# Side-chain changes in a minibinder against a UPF0033 domain

The binder covers a mostly helical surface of a UPF0033 domain-containing protein from Pseudomonadota, where a nonpolar patch lies between lysines on one edge and glutamates on another. All structures and outcomes described here come from computational prediction, and none rests on a binding experiment.

Target sequence: MGLFGGKKQTATPATASQVALDDGRSVNVDEWVDCLGDSCPRPQLMTKKALGKAASGQIVGVKIDNPTSYEAVLAMLPELGGTLLGSPKGERGWQVVIRRN

Starting binder: EDEEDLIWIIFFFIKFLIRKARRNGLKNEEILKDIKDIIEFIRREFKDPELFRKAYNLIIKLIREILKR

Structure prediction before any mutation:
């Protein structure tokens, strides 16, 4: 009995979640992009699309477990108008945390 | 739109692979595998046969540049 808490938060379109960066900062990610299991160049495409949709100042997190895709995404951020805040390891691969400029 | 993004990504990734190959000094199966992966991606993602042909020709041109050096 009592499995029903009765509390339901209205989720906004982007479910915010905190990520601890390696430098000690914690940031709230506005939108997550799941690219685990993807080969090149899909993670790169998804990152470009997400940053293109993000408003200035929004935080995009991209989960990547392919090393070549990870390196490529980092290399493309200046061209996409994103600033790398950090890329802490997740359960699998990296969590690339990017602020849309 | 989506097609512009796909072309941009392919071009950028090919440039990235050229830099990686030159930096590491590798002519190897790894680079060829990466090229194969991008060709498979193009085959899957491109609906328009003419856009597919354009992307494929760009890749072939850039691959020749890698093999040249």
């Amino acid at each position: 009995m009592g499995l029903f808490g009765g509390k339901k938060q209205t989720a906004t379109p982007a479910t915010a979640s905190q990520v601890a960066l390696d430098d000690g900062r914690s940031v709230n990610v506005d939108e997550w992009v799941d690219c685990l299991g993807d080969s090149c160049p899909r993670p790169q495409l998804m990152t470009k699309k997400a940053l293109g949709k993000a408003a200035s100042g929004q935080i995009v997190g991209v989960k990547i477990d392919n090393p070549t895709s990870y390196e490529a995404v980092l290399a493309m951020l200046p061209e996409l108008g994103g600033t790398l805040l950090g890329s802490p390891k997740g359960e699998r691969g990296w969590q690339v945390v990017i602020r849309r400029n | 739109e989506d097609e512009e993004d796909l072309i941009w990504i392919i071009f950028f990734f090919i440039k990235f692979l050229i830099r990686k190959a030159r930096r590491n000094g590798l002519k190897n199966e790894e680079i060829l595998k990466d090229i194969k992966d991008i060709i498979e991606f193009i085959r899957r993602e491109f609906k328009d046969p003419e856009l597919f042909r354009k992307a494929y020709n760009l890749i072939i041109k850039l691959i020749r540049e890698i093999l040249k050096r």

The 69-residue binder has three helices. The first lays Leu6, Trp8, Ile9, Phe12, Phe13 and Phe16 against the target, while its Asp2 and Asp5 pair with target Lys49 and Lys48, respectively. Phe41, on the second helix, meets target Pro41. Each trial starts from the current lead, initially this design.

Trial 1. Asp5→Tyr weakens predicted binding. In the starting design, Asp5 lies against target Lys48 and forms a salt bridge with it, whereas the variant cannot be placed on the target with confidence. A bulky, neutral ring is probably a poor substitute for a carboxylate at this positively charged edge.

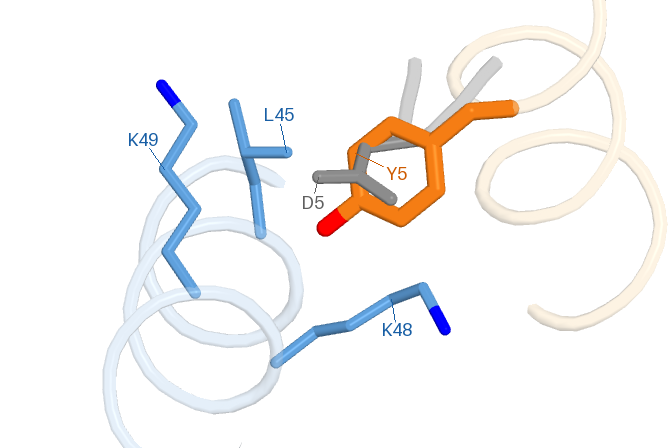
Asp5→Tyr beside target Leu45, Lys48 and Lys49, with the old side chain in gray, the new one in orange and target residues in blue. Each close-up shows one of several predicted models, with close polar atoms joined by dashes; the text counts only contacts that most of the models share.

Trial 2. Glu1→Ser improves the modelled interface, and the variant becomes the current lead. Neither residue makes a lasting contact with the target from the binder's N-terminus, so the contacts do not explain the gain.

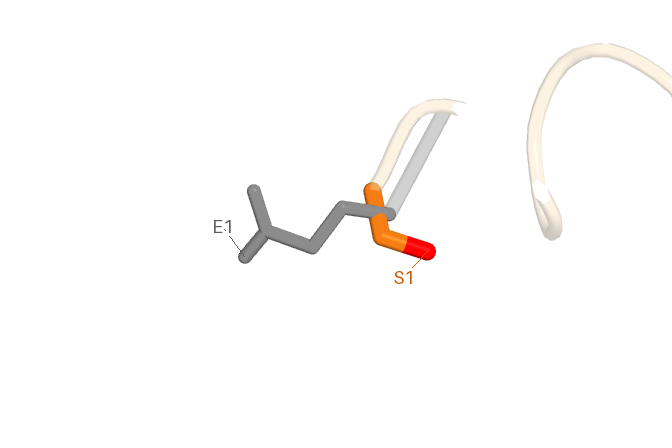
Glu1→Ser, with no target residue near enough to draw.

Trial 3. With Phe12→Leu, the modelled interface deteriorates. The ring spans target Ala75, Met76 and Glu79, but leucine no longer reaches Ala75. Binder Trp8 also loses target Met76, and binder Phe41 loses target Leu45. Leucine appears too small to cover this stretch of helix, although it is also nonpolar.

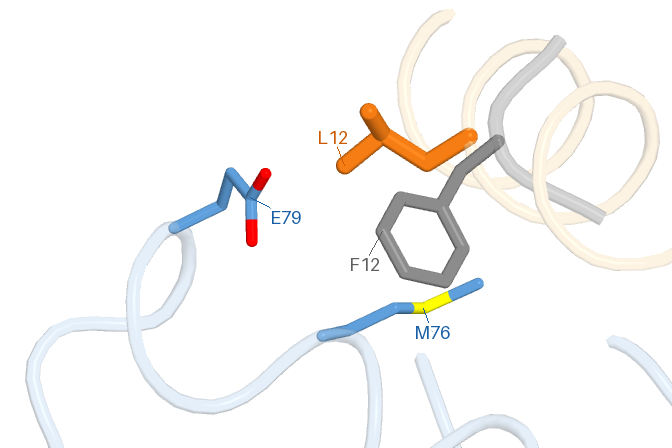
Phe12→Leu with target Met76 and Glu79, the old binder superimposed on the new pose.

Trial 4. Trp8→Tyr, Ile9→Lys, Phe12→Ile and Lys20→Asn together make predicted binding much weaker. In the current lead, Trp8 rests against target Lys48, Met76, Glu79 and Leu80, and Ile9 against target Pro41, Gln44, Leu45 and Lys48. Binder Phe12 covers the area around target Met76, and binder Lys20 pairs with target Glu71. No reliable binding arrangement emerges for the variant. Smaller nonpolar side chains, a positive charge near target Lys48 and a missing salt bridge could each contribute, but their effects cannot be separated.

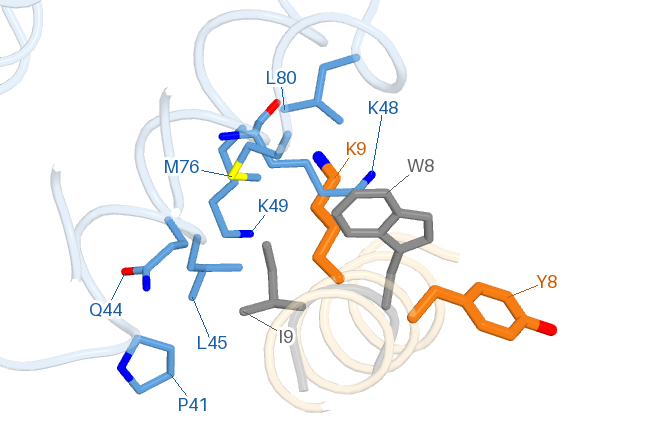
Ile9→Lys and Trp8→Tyr, with the variant superimposed on the earlier pose, among target Pro41, Gln44, Leu45, Lys48, Lys49, Met76 and Leu80.

Trial 5. The modelled interface deteriorates sharply with Phe16→Leu. The original ring lies across target Glu71, Ala72 and Ala75, and without it the binder's placement becomes uncertain. The small alanines probably leave a shallow surface that a broad ring covers better than a branched chain.

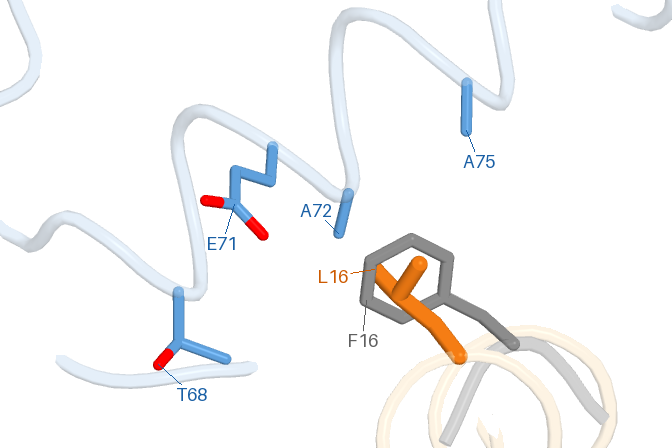
Phe16→Leu with target Thr68, Glu71, Ala72 and Ala75.

Trial 6. Predicted binding is weaker after Phe41→Arg. Phenylalanine reaches from the second helix to target Pro41, Arg42 and Leu45, whereas arginine touches only target Ser39. Binder Trp8 also loses target Lys48, and binder Ile9 loses target Pro41. A positive side chain may be ill suited to a nonpolar spot bordered by the target's own arginine.

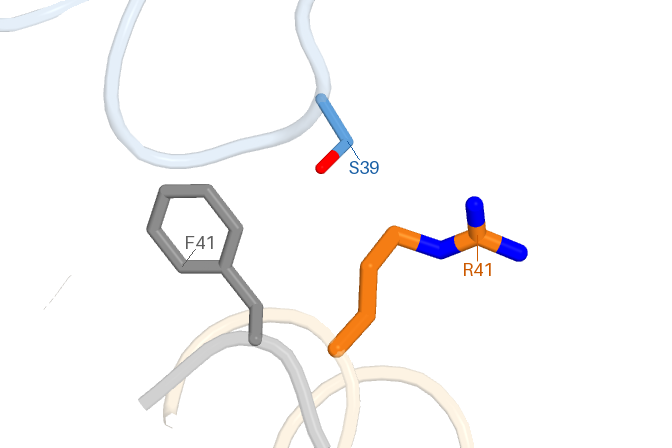
Phe41→Arg with target Ser39, the old binder superimposed on the new pose.

Trial 7. Phe41→Asp also weakens predicted binding. Aspartate keeps none of the ring's contacts and forms no steady salt bridge with target Arg42, although binder Leu6 now reaches target Pro41. Since either charge does worse here, the position seems to call for nonpolar packing.

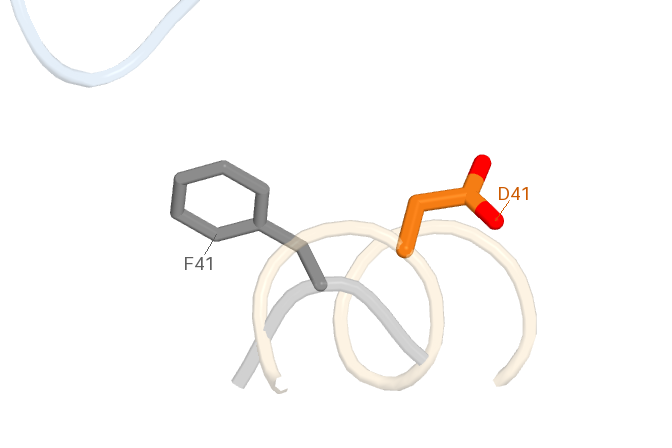
Phe41→Asp, with the old binder superimposed on the new pose and no target residue within drawing range.

Trial 8. When Phe12→Leu, Asp34→Leu, Glu50→Ser and Ala55→Gly are combined, the modelled interface deteriorates greatly. Leu12 again misses target Ala75, and position 34, on the second helix, loses its glancing contact with target Thr68. Binder Phe13 gains target Met76, but binder Trp8, Ile9 and Phe41 lose target Met76, Pro41 and Arg42, respectively. Positions 50 and 55 do not engage the target, though glycine could loosen the third helix that carries them. The size of the loss cannot be assigned to any one change.

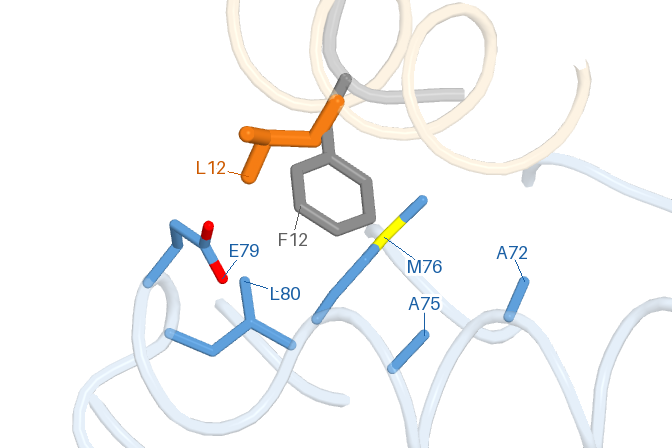
Phe12→Leu with target Ala72, Ala75, Met76, Glu79 and Leu80.

Trial 9. Lys15→Arg with Asp34→Leu gives weaker predicted binding. Neither new side chain settles against the target. Binder Ile9 loses target Pro41, and binder Phe41 loses target Arg42 and Leu45, which suggests a shift in how the helices sit.

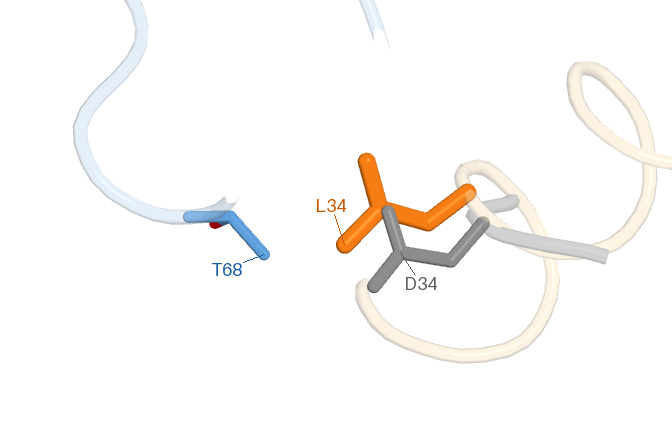
Asp34→Leu with target Thr68.

Trial 10. After Leu17→Lys, the modelled interface deteriorates. This first-helix position has no persistent target contact with either side chain. Even so, target Pro41 exchanges binder Ile9 for Leu6, and binder Phe41 loses target Arg42 and Leu45. The new charge may disturb the binder's internal packing.

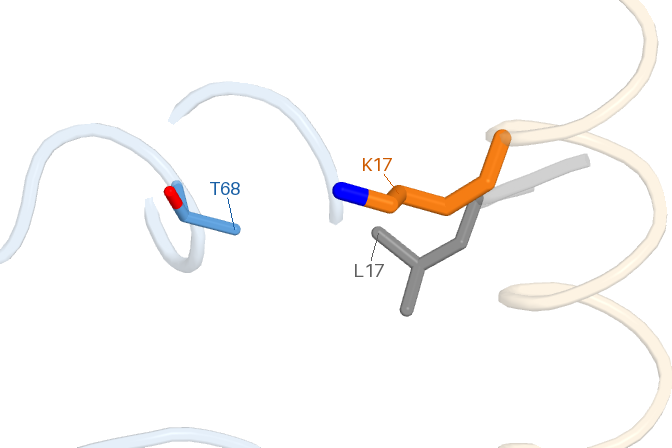
Leu17→Lys with target Thr68.

Trial 11. Asp34→Leu alone makes predicted binding weaker. Leucine now rests against target Thr68, which aspartate only grazes, but binder Ile9 loses target Pro41 and binder Phe41 loses target Leu45. In this design, the local gain appears to cost packing elsewhere.

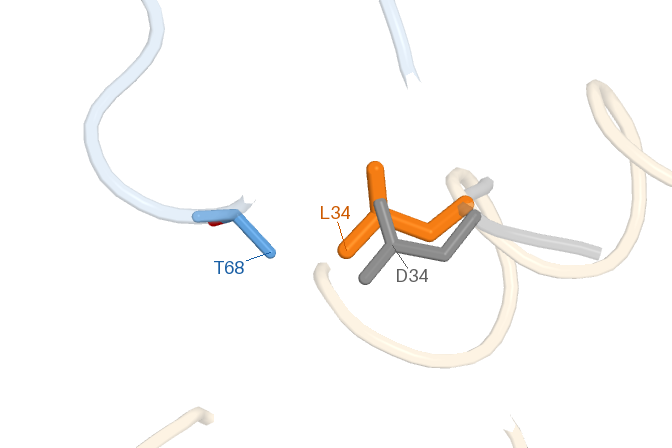
Asp34→Leu beside target Thr68.

Trial 12. With Asp5→Ile, predicted binding is weaker. Salt bridges to target Lys48 and Lys49 give way to a nonpolar contact with target Leu45. Binder Phe13 gains target Pro41, while binder Trp8 and Phe12 lose target Met76 and Ala75, respectively. Together with the tyrosine variant, this suggests that negative charge matters more at position 5 than added nonpolar surface.

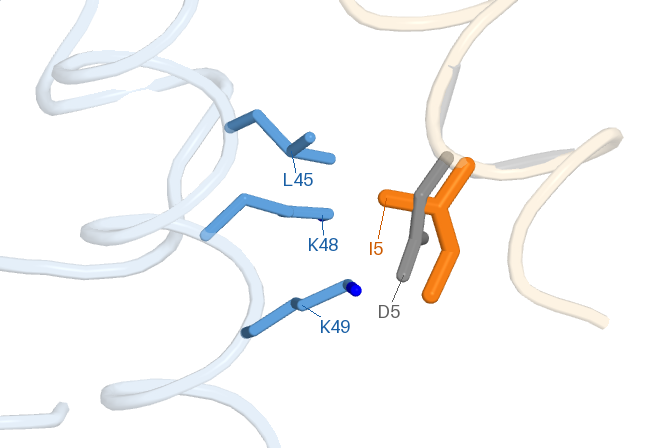
Asp5→Ile with target Leu45, Lys48 and Lys49.

Trial 13. Leu26→Pro and Tyr56→Leu strengthen predicted binding, and both enter the current lead. Position 26 lies in a loop and position 56 in the third helix, and neither engages the target before or after. The only new contact is between binder Phe13 and target Pro41. An indirect effect through the binder's fold is plausible, but neither change is tested alone.

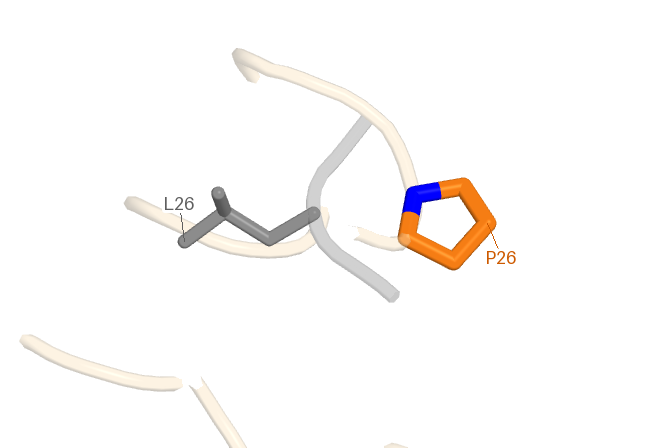
Leu26→Pro, with no target residue close enough to show.

Trial 14. Ile14→Pro leaves predicted binding far weaker. Neither side chain holds a target contact, and the only interface loss is between binder Ile9 and target Lys48. Proline lacks the backbone hydrogen needed for helical hydrogen bonding, so it probably distorts the middle of the main binding helix.

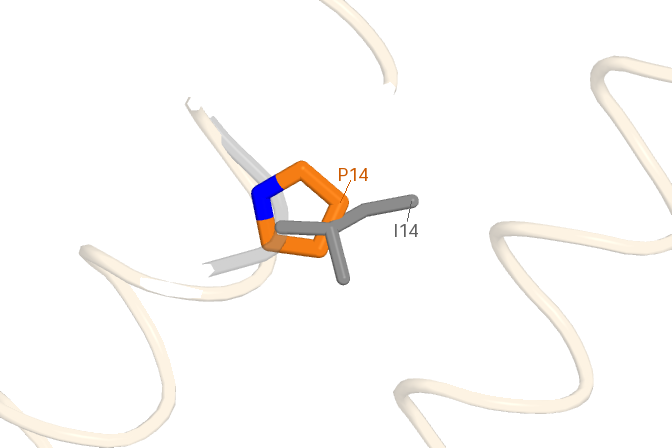
Ile14→Pro, with no target residue near enough to appear.

Trial 15. With Phe13→Ala, Lys15→Arg, Glu29→Pro and Leu62→Val, the modelled interface improves, and all four are carried forward. Phe13 touches target Cys40, Pro41, Thr68 and Ala72, of which alanine retains only Pro41. Arg15 forms a salt bridge with target Glu79, where lysine has no steady partner. Binder Phe12 gains target Ala72, while binder Asp5 loses its packing against target Lys48. Positions 29 and 62 stay off the interface. The new salt bridge or a closer fit around the alanine could account for the gain, but the trial isolates neither.

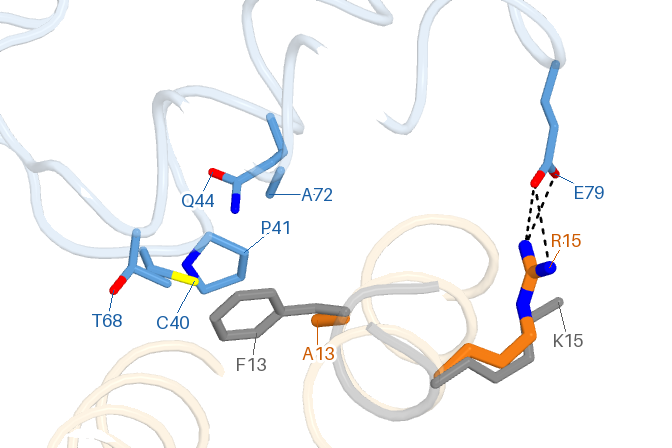
Phe13→Ala and Lys15→Arg with target Cys40, Pro41, Gln44, Thr68, Ala72 and Glu79.

Trial 16. Asp34→Leu, made on the current lead, gives stronger predicted binding and is kept. A hydrogen bond to target Thr68 is replaced by nonpolar contact with target Cys40 and Thr68. Binder Lys20 trades its own hydrogen bond to target Thr68 for a salt bridge with target Glu71. The gain comes even though binder Phe16 loses target Ala75 and binder Glu30 approaches the like-charged target Glu71. The contrast with trial 11 may arise because Phe13→Ala has freed space for the leucine, although other changes also separate the two backgrounds.

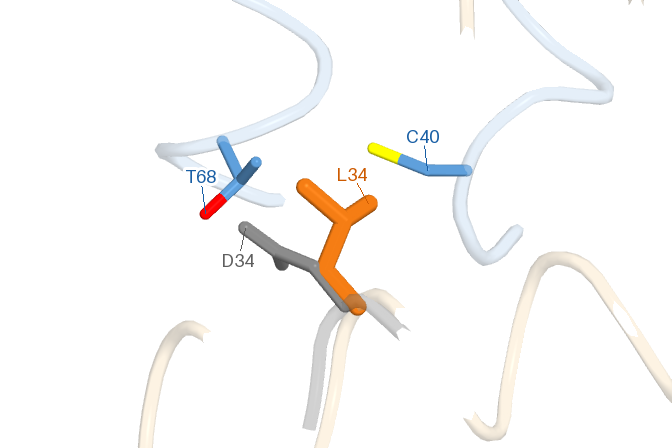
Asp34→Leu with target Cys40 and Thr68.

The design from trial 16 is the best overall, with a confidently modelled interface and much stronger predicted binding than the start. It carries Glu1→Ser, Phe13→Ala, Lys15→Arg, Leu26→Pro, Glu29→Pro, Asp34→Leu, Tyr56→Leu and Leu62→Val.

Final binder: SDEEDLIWIIFFAIRFLIRKARRNGPKNPEILKLIKDIIEFIRREFKDPELFRKALNLIIKVIREILKR

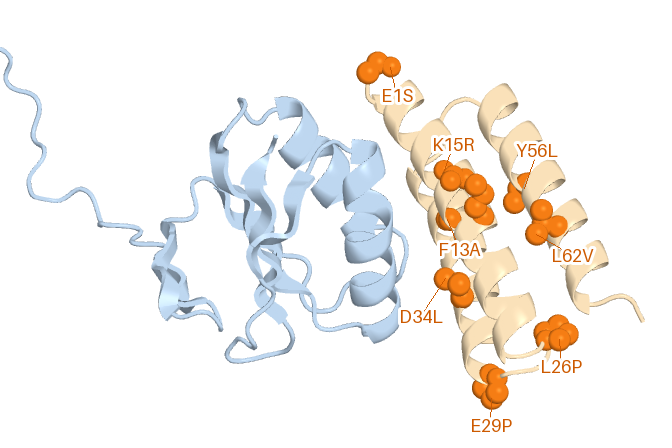
The whole final complex, with the target in pale blue, the binder in pale orange and side chains that differ from the start as orange spheres.

Against this target, the predictions favor an unbroken first helix with a broad nonpolar face. Binder Trp8, Phe12 and Phe16 supply aromatic rings over the target helix bearing Ala72 and Met76, while binder Leu6, Ile9 and the second-helix Phe41 cover the region of target Pro41 and Leu45. At the edges, the favored design matches charges: binder Asp2 and Asp5 face the target lysines, Arg15 faces target Glu79, and Lys20 and Arg23 face target Glu71. Leucine at binder position 34 is favored only in the background that includes Ala13, where it reaches target Cys40 as well as Thr68. The predictions disfavor leucine in place of the rings at binder positions 12 and 16, bulky neutral residues at 5, either charge at 41, lysine at 17 and proline in the middle of the first helix.